Engineer: The target is the arsenic resistance transcriptional regulator ArsR1 from Rhodospirillales.

Target sequence: MIDADTLIQVLGDPTRLRALVLLTEEGTLCVCELTAALDVSQPKMSRHLAAMRALDVVEDWRVANRVFYRLNPGLPVWARRVINHLSDSVIAGHEFKQIGERLKDMPNRPQQRADFNSAEGDRKVGDPVSPEHA

Starting minibinder sequence: SPAIAELREAADELERRYGDDESDRRFVDFLRRLVARAADDGDIEAVAAWFLRALRRMLRLREEREQ

Analyst: All structures and binding outcomes discussed here are computed predictions, not measurements.

Engineer: With the starting design as the reference, what does F30G do to the binder?

Analyst: It is predicted to diminish binding sharply. In the reference, F30 on the binder's second helix sits against the target's A4, L7, I8, L11, W78 and V82. Glycine has no side chain to fill that hydrophobic patch and also tends to weaken helices, which probably explains why no reliable complex emerges.

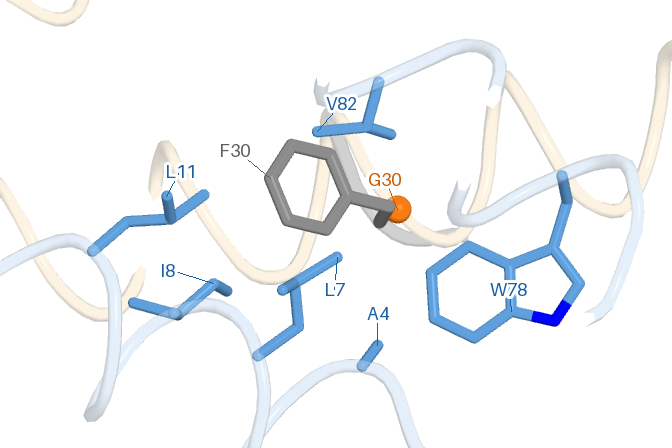
F30G is overlaid on the reference pose near target I8, L11 and W78, with the old side chain gray, the new residue orange and target residues blue. In every panel, a dashed line is a polar contact in that particular model; the text follows the consensus of the predictions, so the two can differ.

Engineer: What about F30M/R37V/I44L?

Analyst: This variant comes out far behind in the prediction, with no dependable binding mode. All three original residues touch the target's I8. Methionine is hydrophobic but lacks a flat ring, valine is much shorter than arginine, and leucine branches differently from isoleucine. Any of these could spoil the fit.

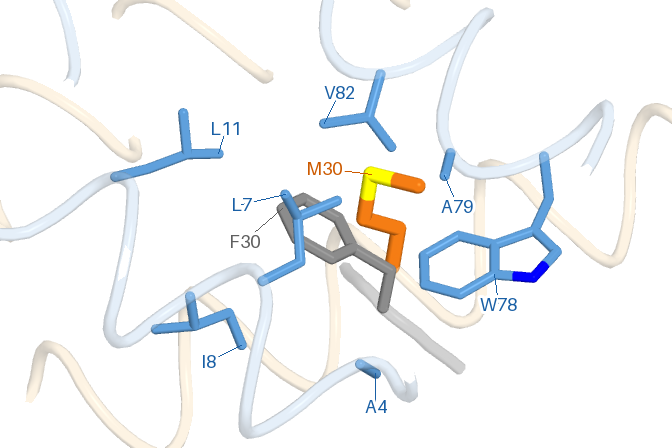
F30M is overlaid on the reference pose beside target L7, I8, W78 and V82.

Engineer: How does A36P fare?

Analyst: Predicted affinity increases, and this becomes the reference. Position 36, in the second helix, has no lasting contact with the target as either residue. Elsewhere, binder S23 now meets target V77, and binder D43 meets target P14. Proline often bends or ends a helix, so it may reposition its neighbors, though that is an inference.

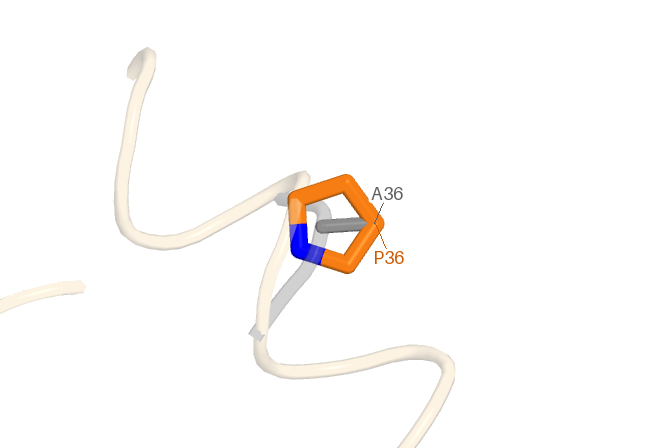
A36P is shown with no target residue near enough to draw.

Engineer: And R8E/R26E/V35I?

Analyst: The combination is computed to be strongly unfavorable and gives no trustworthy pose. Of these binder residues, only R26 has a steady contact in the reference, against target W78. Two charge reversals could disturb that contact or the binder's own fold, but the effects cannot be separated.

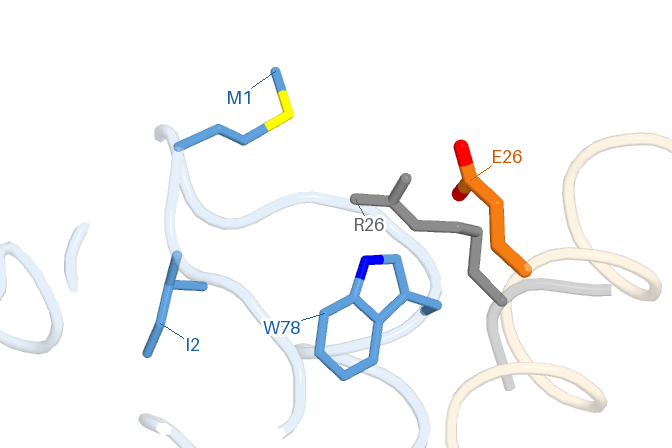
R26E is shown with target M1, I2 and W78.

Engineer: What happens with R37D alone?

Analyst: Predicted affinity decreases steeply, and the binder's placement becomes uncertain. In the reference, R37 forms a salt bridge with target D5 and lies along target I8. Aspartate is too short to do the same packing and would put like charges together, a likely reason for the loss.

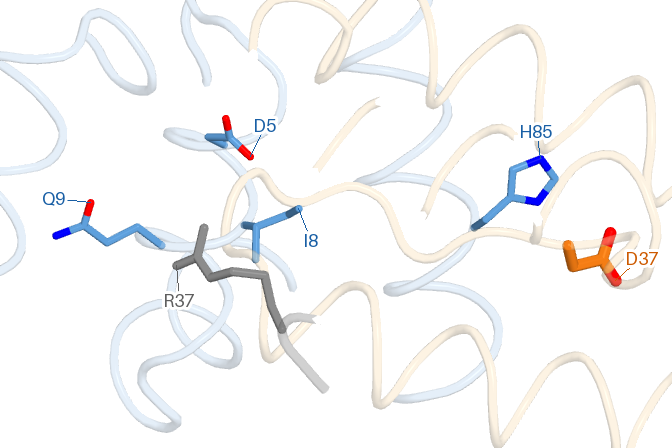
R37D is overlaid on the reference pose near target D5, I8 and Q9.

Engineer: Where does F30M/R37N/V47I land?

Analyst: Far behind in the prediction, without a credible complex. It removes the ring at binder position 30 and the charge that pairs with target D5. It also enlarges V47, on the third helix, where it meets target L11 and L86. No single substitution can be blamed.

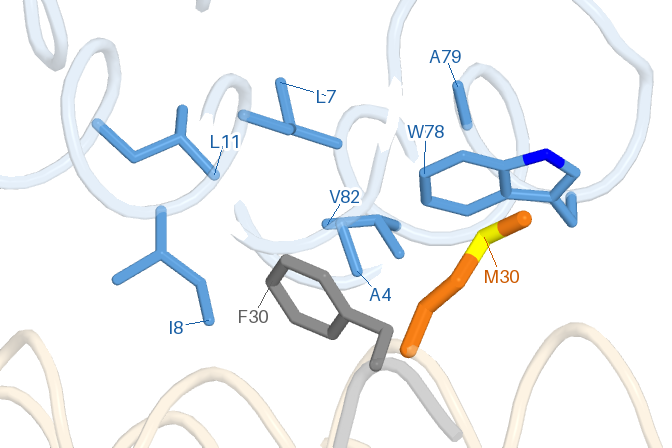
F30M is overlaid on the reference pose among target A4, I8, L11 and W78.

Engineer: What about F30L/R33K/W50G/R57K?

Analyst: That is predicted to diminish binding greatly, leaving no settled pose. The lysines preserve the charges of R33, which pairs with target D5, and R57, which grazes target D88. The other changes look more disruptive: leucine replaces the ring at 30, and glycine removes W50, which covers target S89 and V90 and makes a backbone hydrogen bond with S89. Their individual costs are unknown.

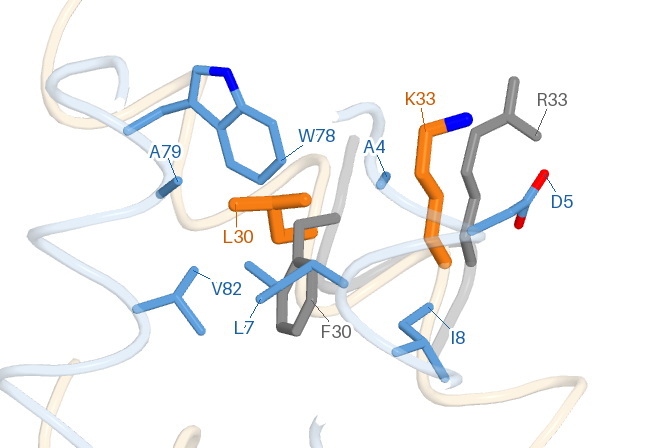
F30L and R33K are overlaid on the reference pose near target D5, I8 and W78.

Engineer: And F30Y?

Analyst: It is computed to be highly unfavorable, and no convincing complex forms. Tyrosine keeps the ring but adds a hydroxyl, which may crowd the hydrophobic patch or be buried without a partner. Taken with the glycine result, this suggests the site needs both the size and the nonpolar character of phenylalanine.

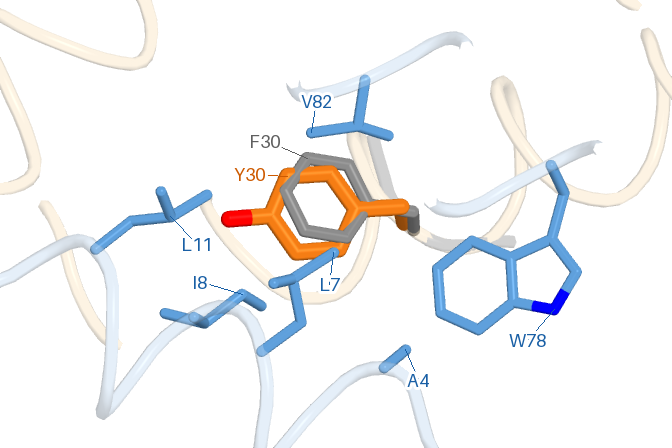
F30Y is overlaid on the reference pose beside target L7, L11, W78 and V82.

Engineer: What does the same exchange do at F51Y?

Analyst: Predicted affinity decreases. On the binder's third helix, Y51 keeps phenylalanine's contacts with target V82, H85 and L86 and adds a hydrogen bond to H85. That bond may not repay the cost of pulling a hydroxyl out of water.

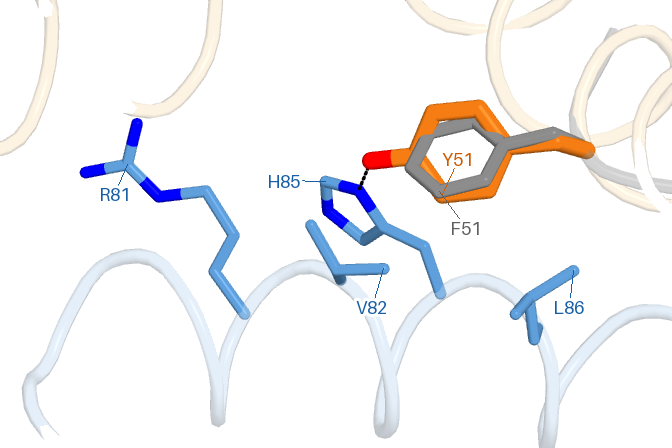
F51Y is shown with target V82, H85 and L86.

Engineer: How about Y18Q?

Analyst: Predicted affinity is essentially unchanged, so the reference stays. Y18, on the binder's first helix, hydrogen-bonds to target R81, whereas glutamine only brushes it. That bond appears to contribute little.

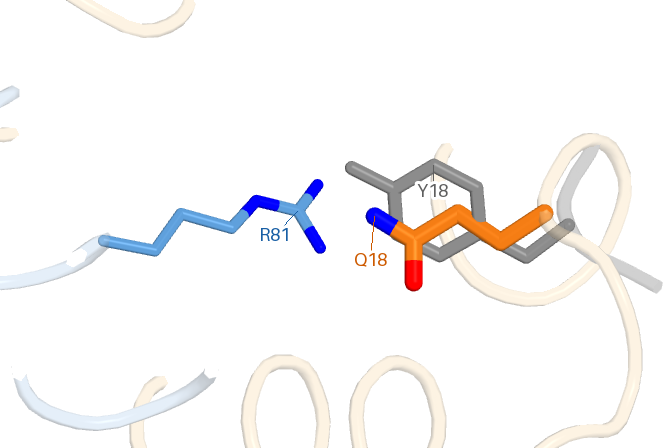
Y18Q is shown with target R81.

Engineer: What comes of S23N/V28I/V47K/W50R?

Analyst: It comes out far behind in the prediction, with no reliable docking. In the reference, binder S23 touches target V77 and hydrogen-bonds to the W78 backbone, while V28 has no regular contact. My suspicion falls on the new charges at 47 and 50, where hydrophobic residues had faced target L11, L86 and V90, but neither is isolated.

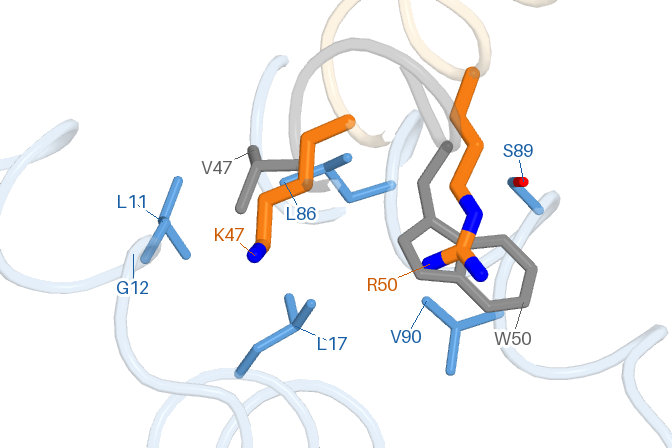
V47K and W50R are shown with target L11, L86, S89 and V90.

Engineer: And R26H/L34V/R37N?

Analyst: Predicted affinity decreases greatly, and the pose is unresolved. The variant shortens the side chain against target W78, trims L34 where it meets target I8, and removes the R37 salt bridge to target D5. That last loss fits the other results at position 37, although only R37D tests the position alone.

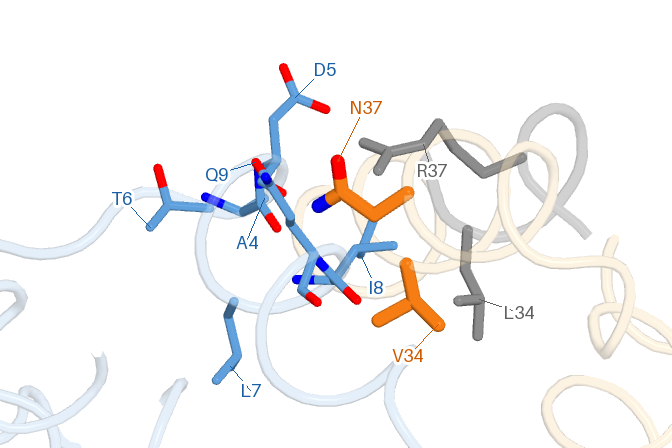
R37N and L34V are overlaid on the reference pose near target D5, I8 and Q9.

Engineer: What about S23D/F27Y/I44R/W50K?

Analyst: It is computed to be unfavorable. Y27 keeps its contacts with target R81, V82 and H85 and adds a hydrogen bond to H85. However, D23 loses the bond to the target's W78 backbone, K50 loses the one to target S89, and R44 only skims target I8 and G12. Binder V47 also leaves target L11, and binder R62 approaches the like-charged target R81. These costs plausibly outweigh the new bond.

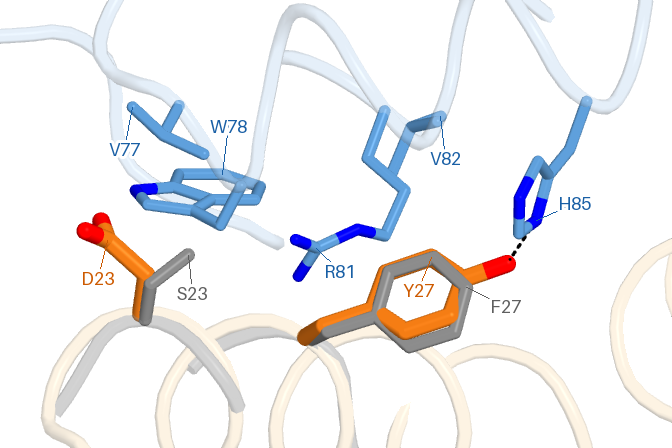
F27Y and S23D are shown with target V77, W78, R81 and H85.

Engineer: How does L14Y/V28I/M58I compare?

Analyst: It is predicted to boost binding and becomes the reference. Y14 reaches from the first helix to touch target R81 and H85 lightly, I58 keeps methionine's contact with H85, and I28 stays off the interface. Binder R37 gains a hydrogen bond to the target's D5 backbone and W50 reaches target L86, while binder I44 and V47 lose packing. The helices may seat better overall, but no one substitution earns the credit.

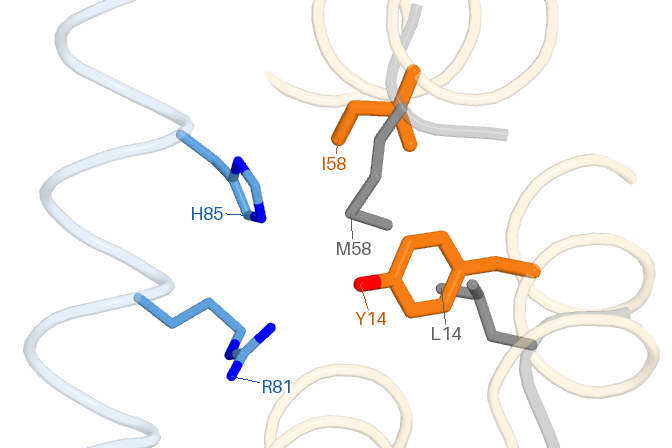
M58I and L14Y are shown with target R81 and H85.

Engineer: What does S23Q/D24L/D43N do?

Analyst: It is predicted to diminish binding severely, with no dependable pose. In the reference, target R81 has a hydrogen bond with binder S23 and a salt bridge with binder D24, while binder D43 rests against target P14. Leucine cannot pair with arginine and glutamine needs more room than serine, so disruption around R81 is one plausible cause.

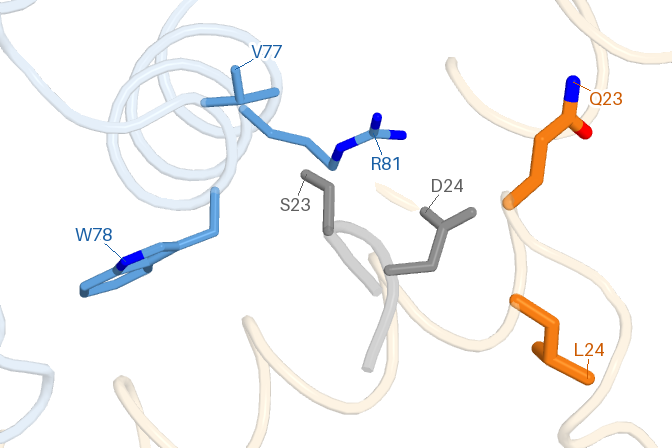
S23Q and D24L are overlaid on the reference pose near target V77, W78 and R81.

Engineer: And R26E on its own?

Analyst: It comes out behind in the prediction. Glutamate still lies against target W78, though arginine may suit an aromatic face better. Target L11 trades its contact with binder F30 for one with F51, and binder R57 gains a salt bridge to target D88. These shifts do not clearly explain the decline.

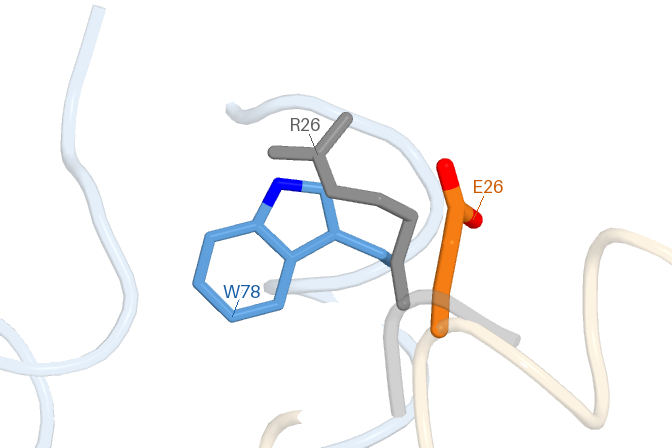
R26E is shown with target W78.

Engineer: What about I4V/A11V/R26E/D40S?

Analyst: Predicted affinity increases, making this the reference. E26 now both touches target W78 and forms a salt bridge with target R81, which loses its polar bonds to binder S23 and D24 and its contact with F27. Binder S23 packs against R81 instead, R33 gains target A4, and I44 regains target I8. Binder positions 4, 11 and 40 make no steady target contact, yet together they turn the result of R26E around, perhaps by adjusting the helix bundle.

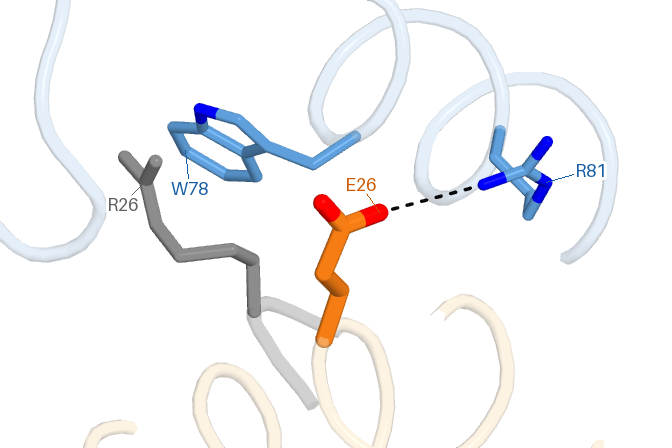
R26E is shown with target W78 and R81.

Engineer: And S23W?

Analyst: It is computed to be unfavorable. Tryptophan touches target R81 as serine does, but the salt bridge from binder E26 to R81 disappears. The bulky ring probably gets in the way of that pairing.

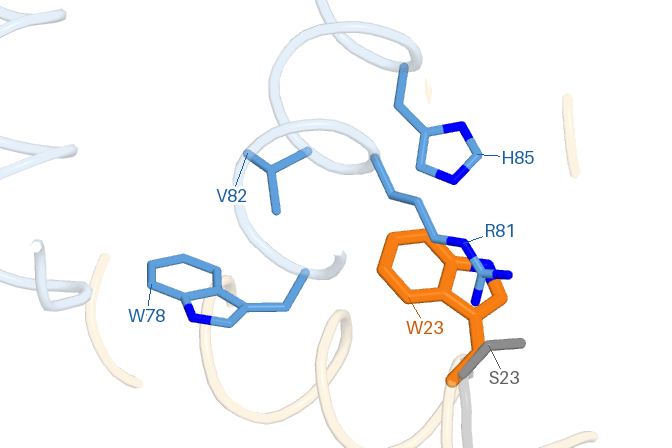
S23W is shown with target W78, R81, V82 and H85.

Engineer: Which design is best overall?

Analyst: The one carrying I4V/A11V/L14Y/R26E/V28I/A36P/D40S/M58I. It comes out far ahead of the starting design in the prediction, with a confidently modelled interface.

Final sequence: SPAVAELREAVDEYERRYGDDESDREFIDFLRRLVPRAASDGDIEAVAAWFLRALRRILRLREEREQ

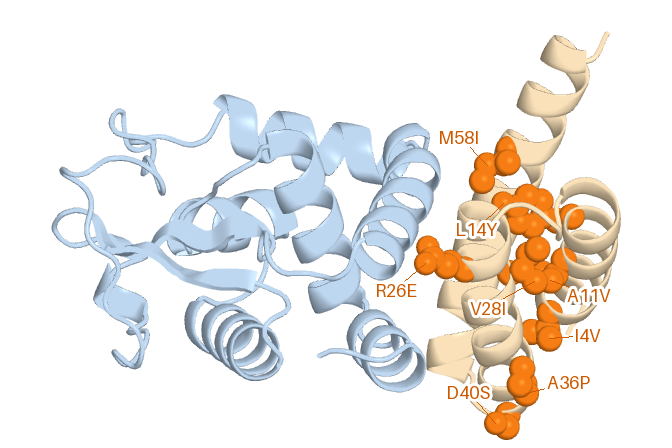
The final complex shows the target in pale blue, the binder in pale orange and side chains that differ from the start as orange spheres.

Engineer: So what does this target want from a binder?

Analyst: The predictions favor a hydrophobic center on the binder's second and third helices. Phenylalanine at 30 covers target A4, L7, I8 and V82, and phenylalanine at 51 covers L11, V82 and L86. Around them, binder L34 and I44 meet target I8, V47 meets L11, F27 and I58 meet H85, and W50 spans L86, S89 and V90.

At the rim, they favor complementary charges: binder R33 and R37 for target D5, R57 for D88, and an acidic partner for R81. Glutamate at 26 fills that role only alongside other substitutions, and serine suits nearby position 23 better than tryptophan.

They disfavor shrinking F30, adding a hydroxyl at 30 or 51, and making 37 acidic. Combinations that put charges at 44, 47 or 50 also fare poorly. An extra hydrogen bond does not guarantee a predicted gain, and residues away from the interface, such as proline at 36, can matter.